Editing an antibody Fv against a bacterial helix-turn-helix protein

The binder covers a mostly helical face of a bacterial helix-turn-helix domain-containing protein, where aromatic side chains lie beside a basic patch of strand and loop.

Target sequence: MQHRNVLAPRLLSQQEAAAYLGISYWTLRDLTFRGEVPHVKIGRRILVDRLDLDAYLDRAKIHHGP

Starting antibody Fv: VH: QVQLVESGGGVVQPGRSLRLSCASSGFTVSDYDIHWVRQPPGKGLEWVAFIREGTGNQYYSDSVKGRFTISRDNSKNTVYLQMNSLRAEDTALYYCARENFDEYDIPYLAYWGQGTLVTVSS VL: EIVLTQSPSSLSASVQDRVTITCRASQVVDSFLAWFQQKPGKAPKLLIYAADTLQSGVPSRFRGSGSGTDFTLTISSLQPEDFATYYCQQSYTSRFTFGGGTKVDIK

Numbering is sequential along each chain and follows no antibody scheme. All structures and outcomes here are computed predictions, untested by experiment.

On the target, Tyr25, Trp26, Thr27, Arg29, Asp30 and Phe33 lie along a helix that follows Ser24. Ser13, Gln14 and Gln15 form a polar patch, while Lys41, Arg44 and Arg45 supply positive charge near Ile46. Both antibody chains gather around Trp26, and heavy-chain CDR-H3 reaches the polar and basic patches. Each round edits the parent, meaning the best design so far, and is judged against it.

1. Light-chain p.Ser31Ile is predicted to strengthen binding. The CDR-L1 serine only grazes target Arg44, whereas isoleucine packs against it, and neighboring light-chain Asp30 adds packing to its salt bridge with target Lys41. Arginine has a nonpolar stem beneath its charged tip, which plausibly suits the larger hydrophobic side chain. This design becomes the parent.

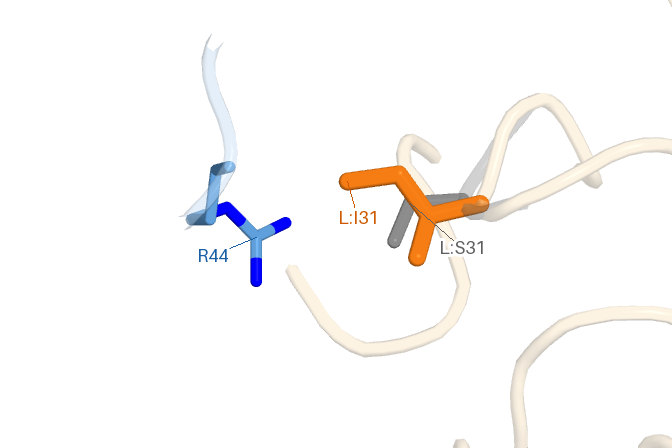
Light-chain p.Ser31Ile beside target Arg44, with the old side chain gray, the new one orange and target residues blue. Only one of the repeated predictions is pictured each time, with dashes for its possible hydrogen bonds; the text counts only contacts that most of the models share.

2. Heavy-chain p.Tyr59Phe and p.Tyr104Phe, with light-chain p.Tyr92Asp and p.Phe96Ile, are computed to be strongly unfavorable. In the parent, heavy-chain Tyr59 hydrogen-bonds to target Ser24 and Tyr104 lies against target Arg44 and Arg45. Light-chain Tyr92 packs against target Arg29 and Phe33, and Phe96 against Trp26. Hydroxyls and rings disappear together, and the variant has no reliable placement, so no single edit can be blamed. The parent stays.

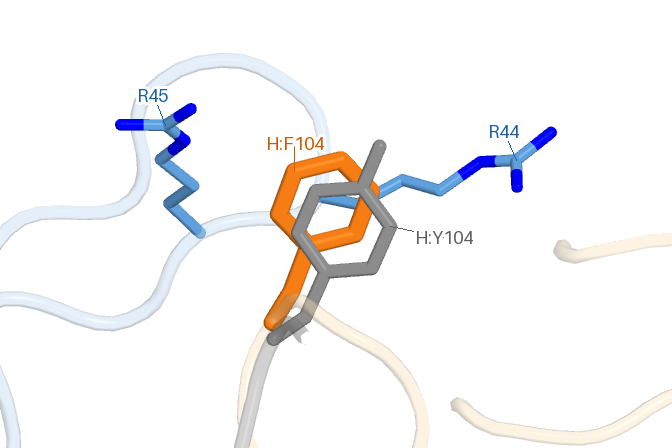
Heavy-chain p.Tyr104Phe with target Arg44 and Arg45.

3. On its own, heavy-chain p.Tyr104Asp is predicted to weaken binding. The aspartate forms a salt bridge with target Arg45 and still packs against it, but the packing on Arg44 goes, as does the backbone hydrogen bond from heavy-chain Glu103 to Arg45. In this setting, the charge pair apparently does not repay those losses. The edit is dropped.

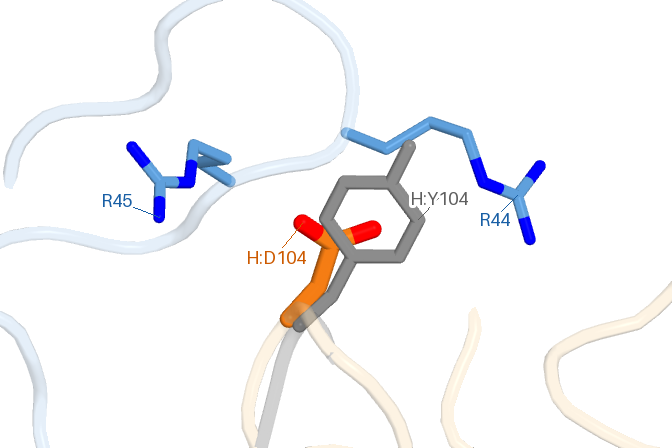
Heavy-chain p.Tyr104Asp next to target Arg44 and Arg45.

4. Pairing heavy-chain p.Tyr104Trp with light-chain p.Phe96Tyr is computed to be unfavorable. Both new rings keep the old partners: target Arg44 and Arg45 for the tryptophan, Trp26 for the tyrosine. Contacts even appear elsewhere, including hydrogen bonds from heavy-chain Asp105 to target Ser13 and from light-chain Thr53 to target Arg44. Heavy-chain Glu103 again loses its backbone bond to Arg45, but the contacts do not clearly explain the decline. Neither edit is kept.

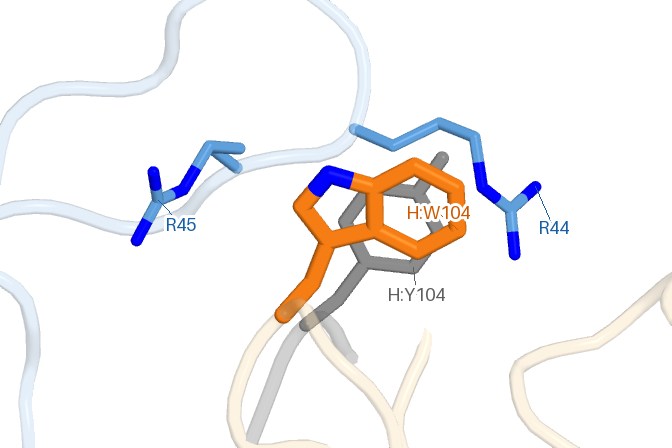
Heavy-chain p.Tyr104Trp alongside target Arg44 and Arg45.

5. Heavy-chain p.Asp105Gly is predicted to weaken binding greatly. In the parent, this CDR-H3 aspartate packs against target Gln15 and hydrogen-bonds to its backbone, while its own backbone bonds to target Tyr25. Glycine removes the side chain and may loosen the loop, and the model no longer settles on a pose. Because the edit stands alone, it points to Asp105 as an anchor. The parent is retained.

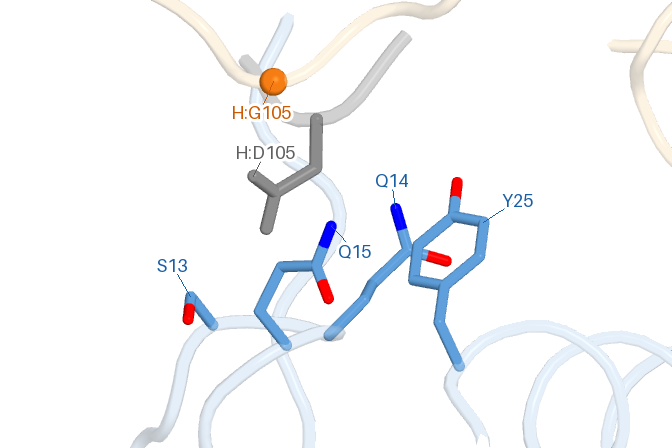
Heavy-chain p.Asp105Gly, laid onto the parent's pose, with target Ser13, Gln14, Gln15 and Tyr25.

6. Light-chain p.Phe32Tyr and p.Ser94Gly together are computed to be very unfavorable. Phe32 in CDR-L1 normally packs against target Ile46, while Ser94 in CDR-L3 touches target Trp26 and hydrogen-bonds to target Asp30 through side chain and backbone. Adding a hydroxyl near a hydrophobic contact or removing one from a polar contact could each be costly, but the docking is too uncertain to tell. Both are discarded.

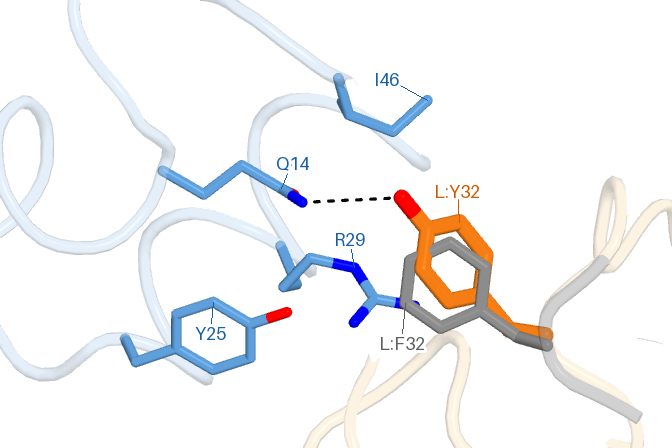
Light-chain p.Phe32Tyr among target Gln14, Tyr25, Arg29 and Ile46.

7. With heavy-chain p.Pro107Leu and light-chain p.Asp52Glu, binding is predicted to weaken sharply. Heavy-chain Pro107 rests on target Trp26 in the parent, and light-chain Asp52 forms a salt bridge with target Arg44. Leucine gives up proline's backbone constraint, and glutamate keeps the charge but lengthens its reach. Either might upset the fit, and no dependable pose emerges. The parent stands.

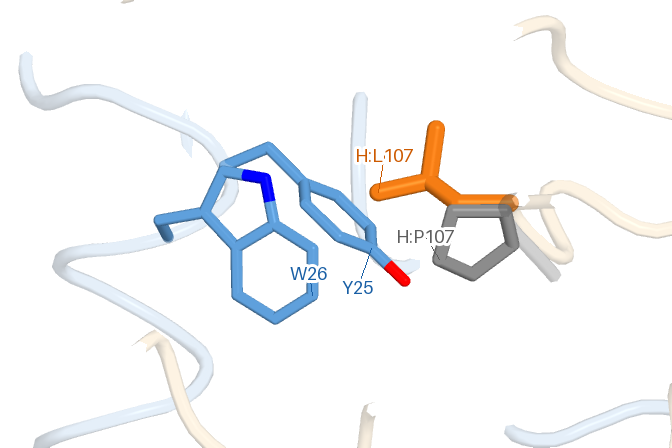
Heavy-chain p.Pro107Leu near target Tyr25 and Trp26.

8. Heavy-chain p.Tyr104Asp, now with light-chain p.Thr53Asn, is computed to be unfavorable. This time the aspartate pairs with target Arg44, without the tyrosine's packing, while light-chain position 53 barely reaches Arg44 before or after. In the heavy chain, Arg52 loses a hydrogen bond to target Gln15, Phe101 leaves Trp26, and Glu103 loses its backbone bond to Arg45. As in round 3, a salt bridge seems insufficient compensation, and the parent is unchanged.

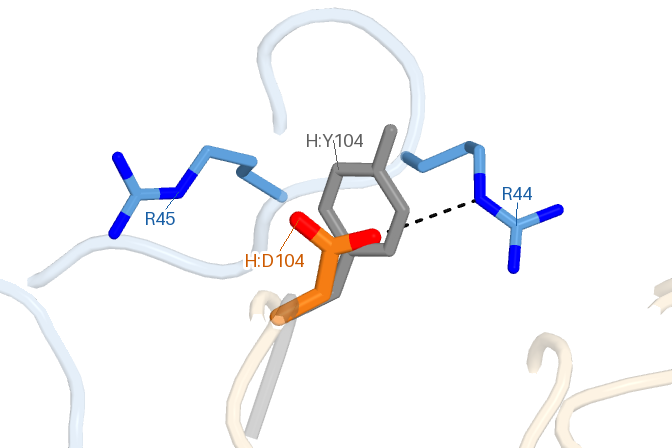
Heavy-chain p.Tyr104Asp shown with target Arg44 and Arg45.

9. Combining heavy-chain p.Phe101Glu with light-chain p.Phe32Trp, p.Ser91Asn and p.Phe96Ile is predicted to weaken binding severely. A charge replaces the heavy-chain ring lying against target Tyr25 and Trp26. In the light chain, the ring on target Ile46 grows, the serine skirting Trp26 grows, and another ring on Trp26 is removed. Disrupted aromatic packing is a reasonable guess, though no trustworthy pose exists to support it. None is carried forward.

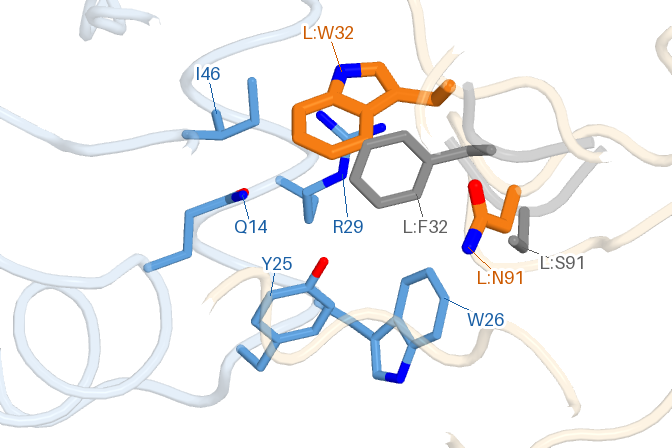
Light-chain p.Phe32Trp and p.Ser91Asn with target Gln14, Tyr25, Trp26, Arg29 and Ile46.

10. Heavy-chain p.Asp105Leu plus light-chain p.Ser91His, p.Thr93Val and p.Ser94Asn is computed to be highly unfavorable. Leucine cannot supply the aspartate's side-chain hydrogen bond to target Gln15. The CDR-L3 edits simultaneously alter residues beside target Trp26, Phe33 and Asp30. The complex cannot be placed with confidence, which agrees with round 5 without isolating position 105. The set is rejected.

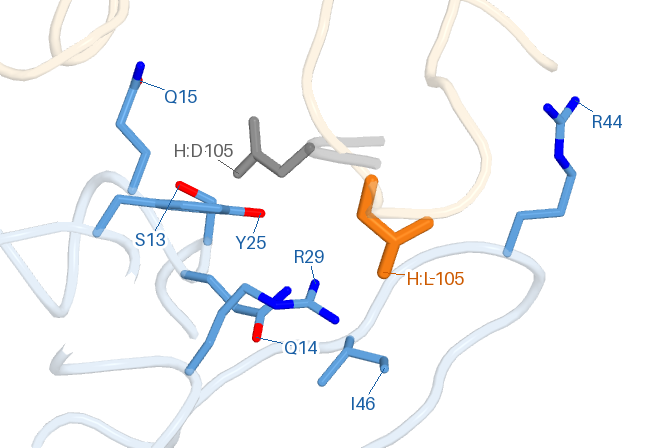
Heavy-chain p.Asp105Leu amid target Ser13, Gln14, Gln15, Tyr25, Arg29, Arg44 and Ile46.

11. A large weakening of binding is predicted for heavy-chain p.Asp105Asn with light-chain p.Phe96Tyr. The pose becomes unreliable, although the same light-chain tyrosine still packed against target Trp26 in round 4. Suspicion therefore falls on the asparagine, which has aspartate's shape but no charge. A carboxylate may be the better partner for the backbone at target Gln15, near the start of a helix. The parent remains.

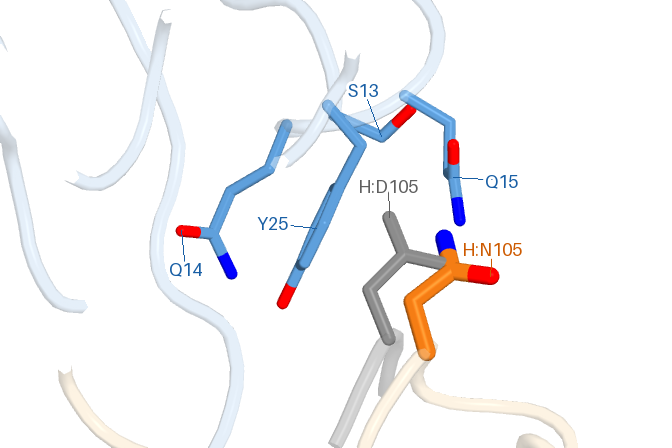
Heavy-chain p.Asp105Asn, superimposed on the parent's pose, with target Ser13, Gln14, Gln15 and Tyr25.

12. Heavy-chain p.Phe50Ile and p.Phe101Tyr, made with light-chain p.Phe32Tyr and p.Ser91Tyr, are computed to be markedly unfavorable. Both heavy-chain phenylalanines pack against target Trp26 in the parent, light-chain Ser91 sits at its edge, and light-chain Phe32 covers target Ile46. Removing one ring and adding bulk nearby may spoil the pocket for Trp26, but no convincing pose is found. These edits are set aside.

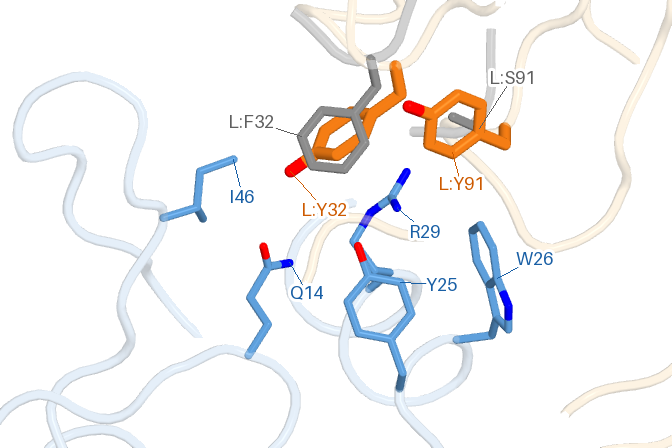
Light-chain p.Phe32Tyr and p.Ser91Tyr with target Gln14, Tyr25, Trp26, Arg29 and Ile46.

13. Binding is predicted to weaken greatly with heavy-chain p.Tyr59Ser and light-chain p.Asp30Asn, p.Ser94Met and p.Phe96Leu. Heavy-chain 59 and light-chain 96 lose the rings that meet target Trp26. Light-chain 30 loses the charge that pairs with target Lys41, and light-chain 94 the hydroxyl that bonds to target Asp30. With the binding mode unresolved, these costs cannot be separated. The parent is kept.

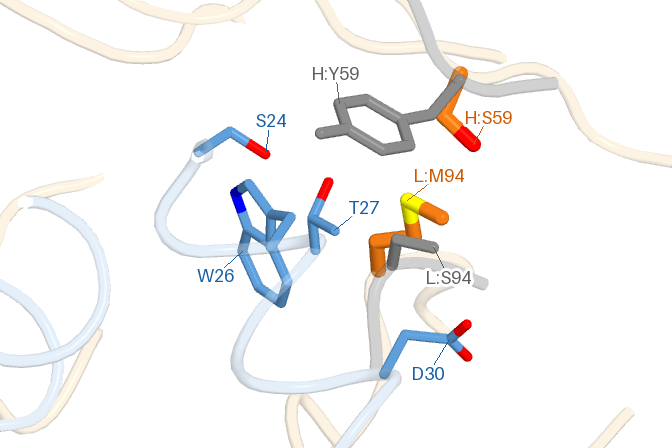
Light-chain p.Ser94Met and heavy-chain p.Tyr59Ser with target Ser24, Trp26, Thr27 and Asp30.

14. Heavy-chain p.Gly54Val, p.Glu99Leu and p.Tyr104Asp, together with light-chain p.Thr93Tyr, are computed to be favorable. Heavy-chain Asp104 now forms salt bridges with both target Arg44 and Arg45, and light-chain Tyr93 offers a ring to target Phe33, where threonine packed before. Heavy-chain position 54 makes no steady contact, and 99 still only brushes Trp26. Elsewhere in that chain, Asp105 gains a hydrogen bond to target Ser13, Arg52 shifts from Gln15 to Ser24, and Phe101 leaves Trp26; light-chain Ile2 leaves Phe33. Since Asp104 alone was unfavorable, its companions probably matter, but none can be credited individually. All four enter the new parent.

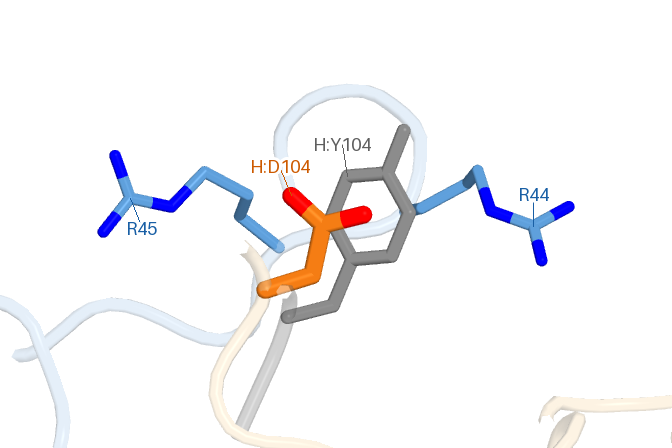
Heavy-chain p.Tyr104Asp beside target Arg44 and Arg45.

15. Heavy-chain p.Asp105Gly with light-chain p.Ser91Ala is predicted to weaken binding. Here a pose survives and shows what goes with the aspartate: its hydrogen bonds to target Ser13, Gln15 and the Gln14 and Gln15 backbone, leaving only the backbone bond to Tyr25. Heavy-chain Asp104 also releases target Arg45, and gains such as a salt bridge from heavy-chain Asp102 to target Arg44 do not compensate. Light-chain 91 remains marginal to Trp26, so the glycine is the likelier cause. Neither edit is adopted.

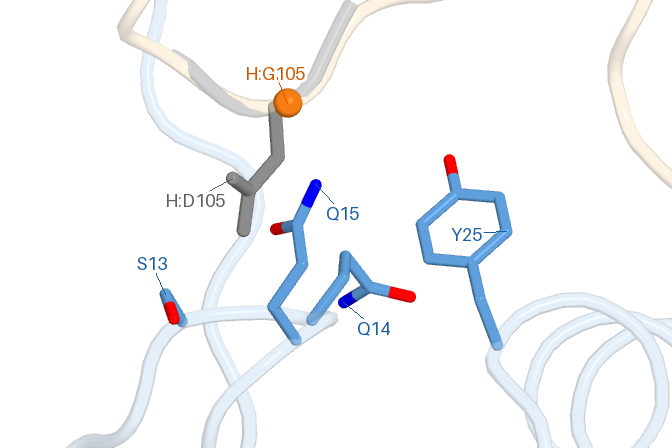
Heavy-chain p.Asp105Gly with target Ser13, Gln14, Gln15 and Tyr25.

16. In CDR-H2, heavy-chain p.Arg52Thr and p.Asn57Asp are predicted to strengthen binding. Threonine keeps the packing against target Ser24, and aspartate hydrogen-bonds to Ser24 and Thr27, where asparagine hardly made contact. Light-chain Phe32 loses its packing on target Arg29. Both edits make the binder more negative, which may suit this basic target, though this round cannot divide the credit. The pair is carried into the next parent.

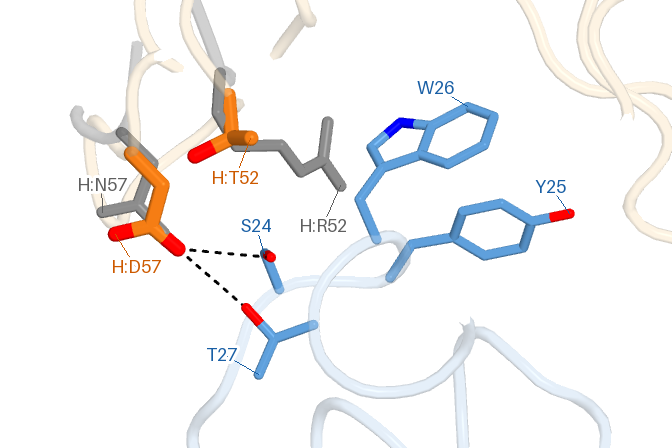
Heavy-chain p.Arg52Thr and p.Asn57Asp with target Ser24, Tyr25, Trp26 and Thr27.

17. Light-chain p.Asp52Thr is computed to be roughly neutral. Its salt bridge with target Arg44 is lost, but heavy-chain Asp102 takes up that arginine, which may explain the tolerance. Light-chain Phe32 regains target Arg29, while heavy-chain Asp57 loses its bond to target Thr27. With no clear gain, the parent stays.

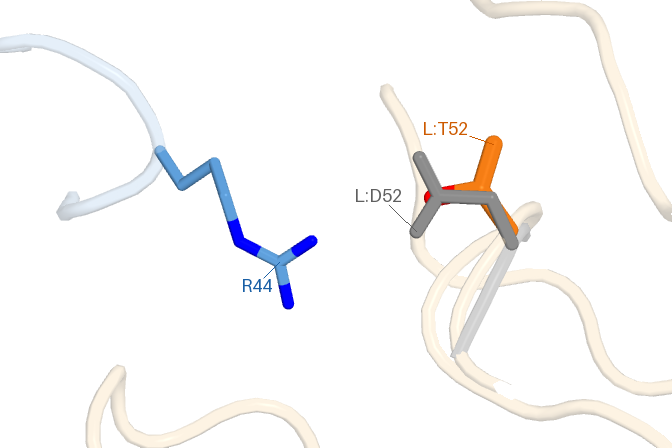
Light-chain p.Asp52Thr next to target Arg44.

18. Heavy-chain p.Asp57Asn leaves predicted binding essentially unchanged. The hydrogen bonds to target Ser24 and Thr27 fade to glancing contact, and light-chain Phe32 again packs against target Arg29. Because this reverses half of round 16 at no evident cost, heavy-chain Thr52 probably accounts for most of that gain. The parent keeps Asp57.

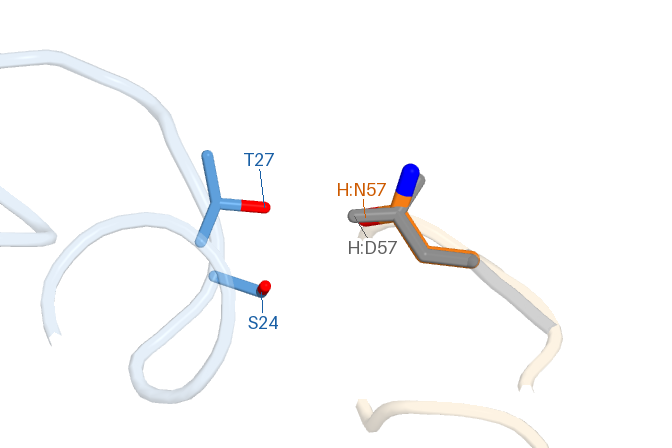
Heavy-chain p.Asp57Asn with target Ser24 and Thr27.

The best design is the one from round 16, with a confidently modelled interface and predicted binding far stronger than at the start. It carries heavy-chain p.Arg52Thr, p.Gly54Val, p.Asn57Asp, p.Glu99Leu and p.Tyr104Asp, and light-chain p.Ser31Ile and p.Thr93Tyr.

Final sequence: VH: QVQLVESGGGVVQPGRSLRLSCASSGFTVSDYDIHWVRQPPGKGLEWVAFITEVTGDQYYSDSVKGRFTISRDNSKNTVYLQMNSLRAEDTALYYCARLNFDEDDIPYLAYWGQGTLVTVSS VL: EIVLTQSPSSLSASVQDRVTITCRASQVVDIFLAWFQQKPGKAPKLLIYAADTLQSGVPSRFRGSGSGTDFTLTISSLQPEDFATYYCQQSYYSRFTFGGGTKVDIK

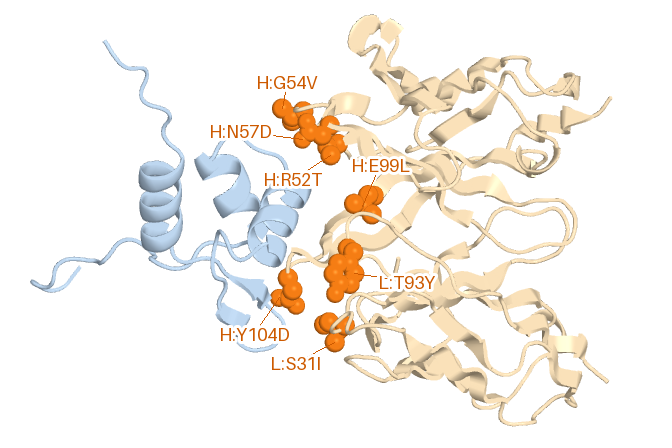
The whole final complex, with the target pale blue, the binder pale orange and side chains that differ from the start as orange spheres.

The predictions favor a binder that encloses target Trp26 with heavy-chain Phe50, Tyr59 and Pro107 and light-chain Ser94 and Phe96, with heavy-chain Asp33 supplying a hydrogen bond. Rings also cover target Tyr25 (heavy-chain Phe101), Phe33 (light-chain Tyr92 and Tyr93) and Ile46 (light-chain Phe32). Variants that remodel these rings fare poorly, although always with several edits at once. The clearest individual preference is aspartate at heavy-chain 105, facing target Ser13 to Gln15; every replacement tried is in an unfavorable variant.

At the basic patch, the predictions favor hydrophobic packing on target Arg44 from light-chain Ile31, with acidic residues nearby and light-chain Asp30 opposite target Lys41. Individual charge pairs are less decisive: light-chain Asp52 is replaceable by threonine, and heavy-chain Asp104 is favored only with its round 14 companions. Near target Ser24, a small neutral residue at heavy-chain 52 appears preferable to arginine, while 57 accepts aspartate or asparagine. The edits to avoid are those that remove the Asp105 carboxylate, rebuild the Trp26 pocket wholesale, or count on a new salt bridge alone to repay lost packing.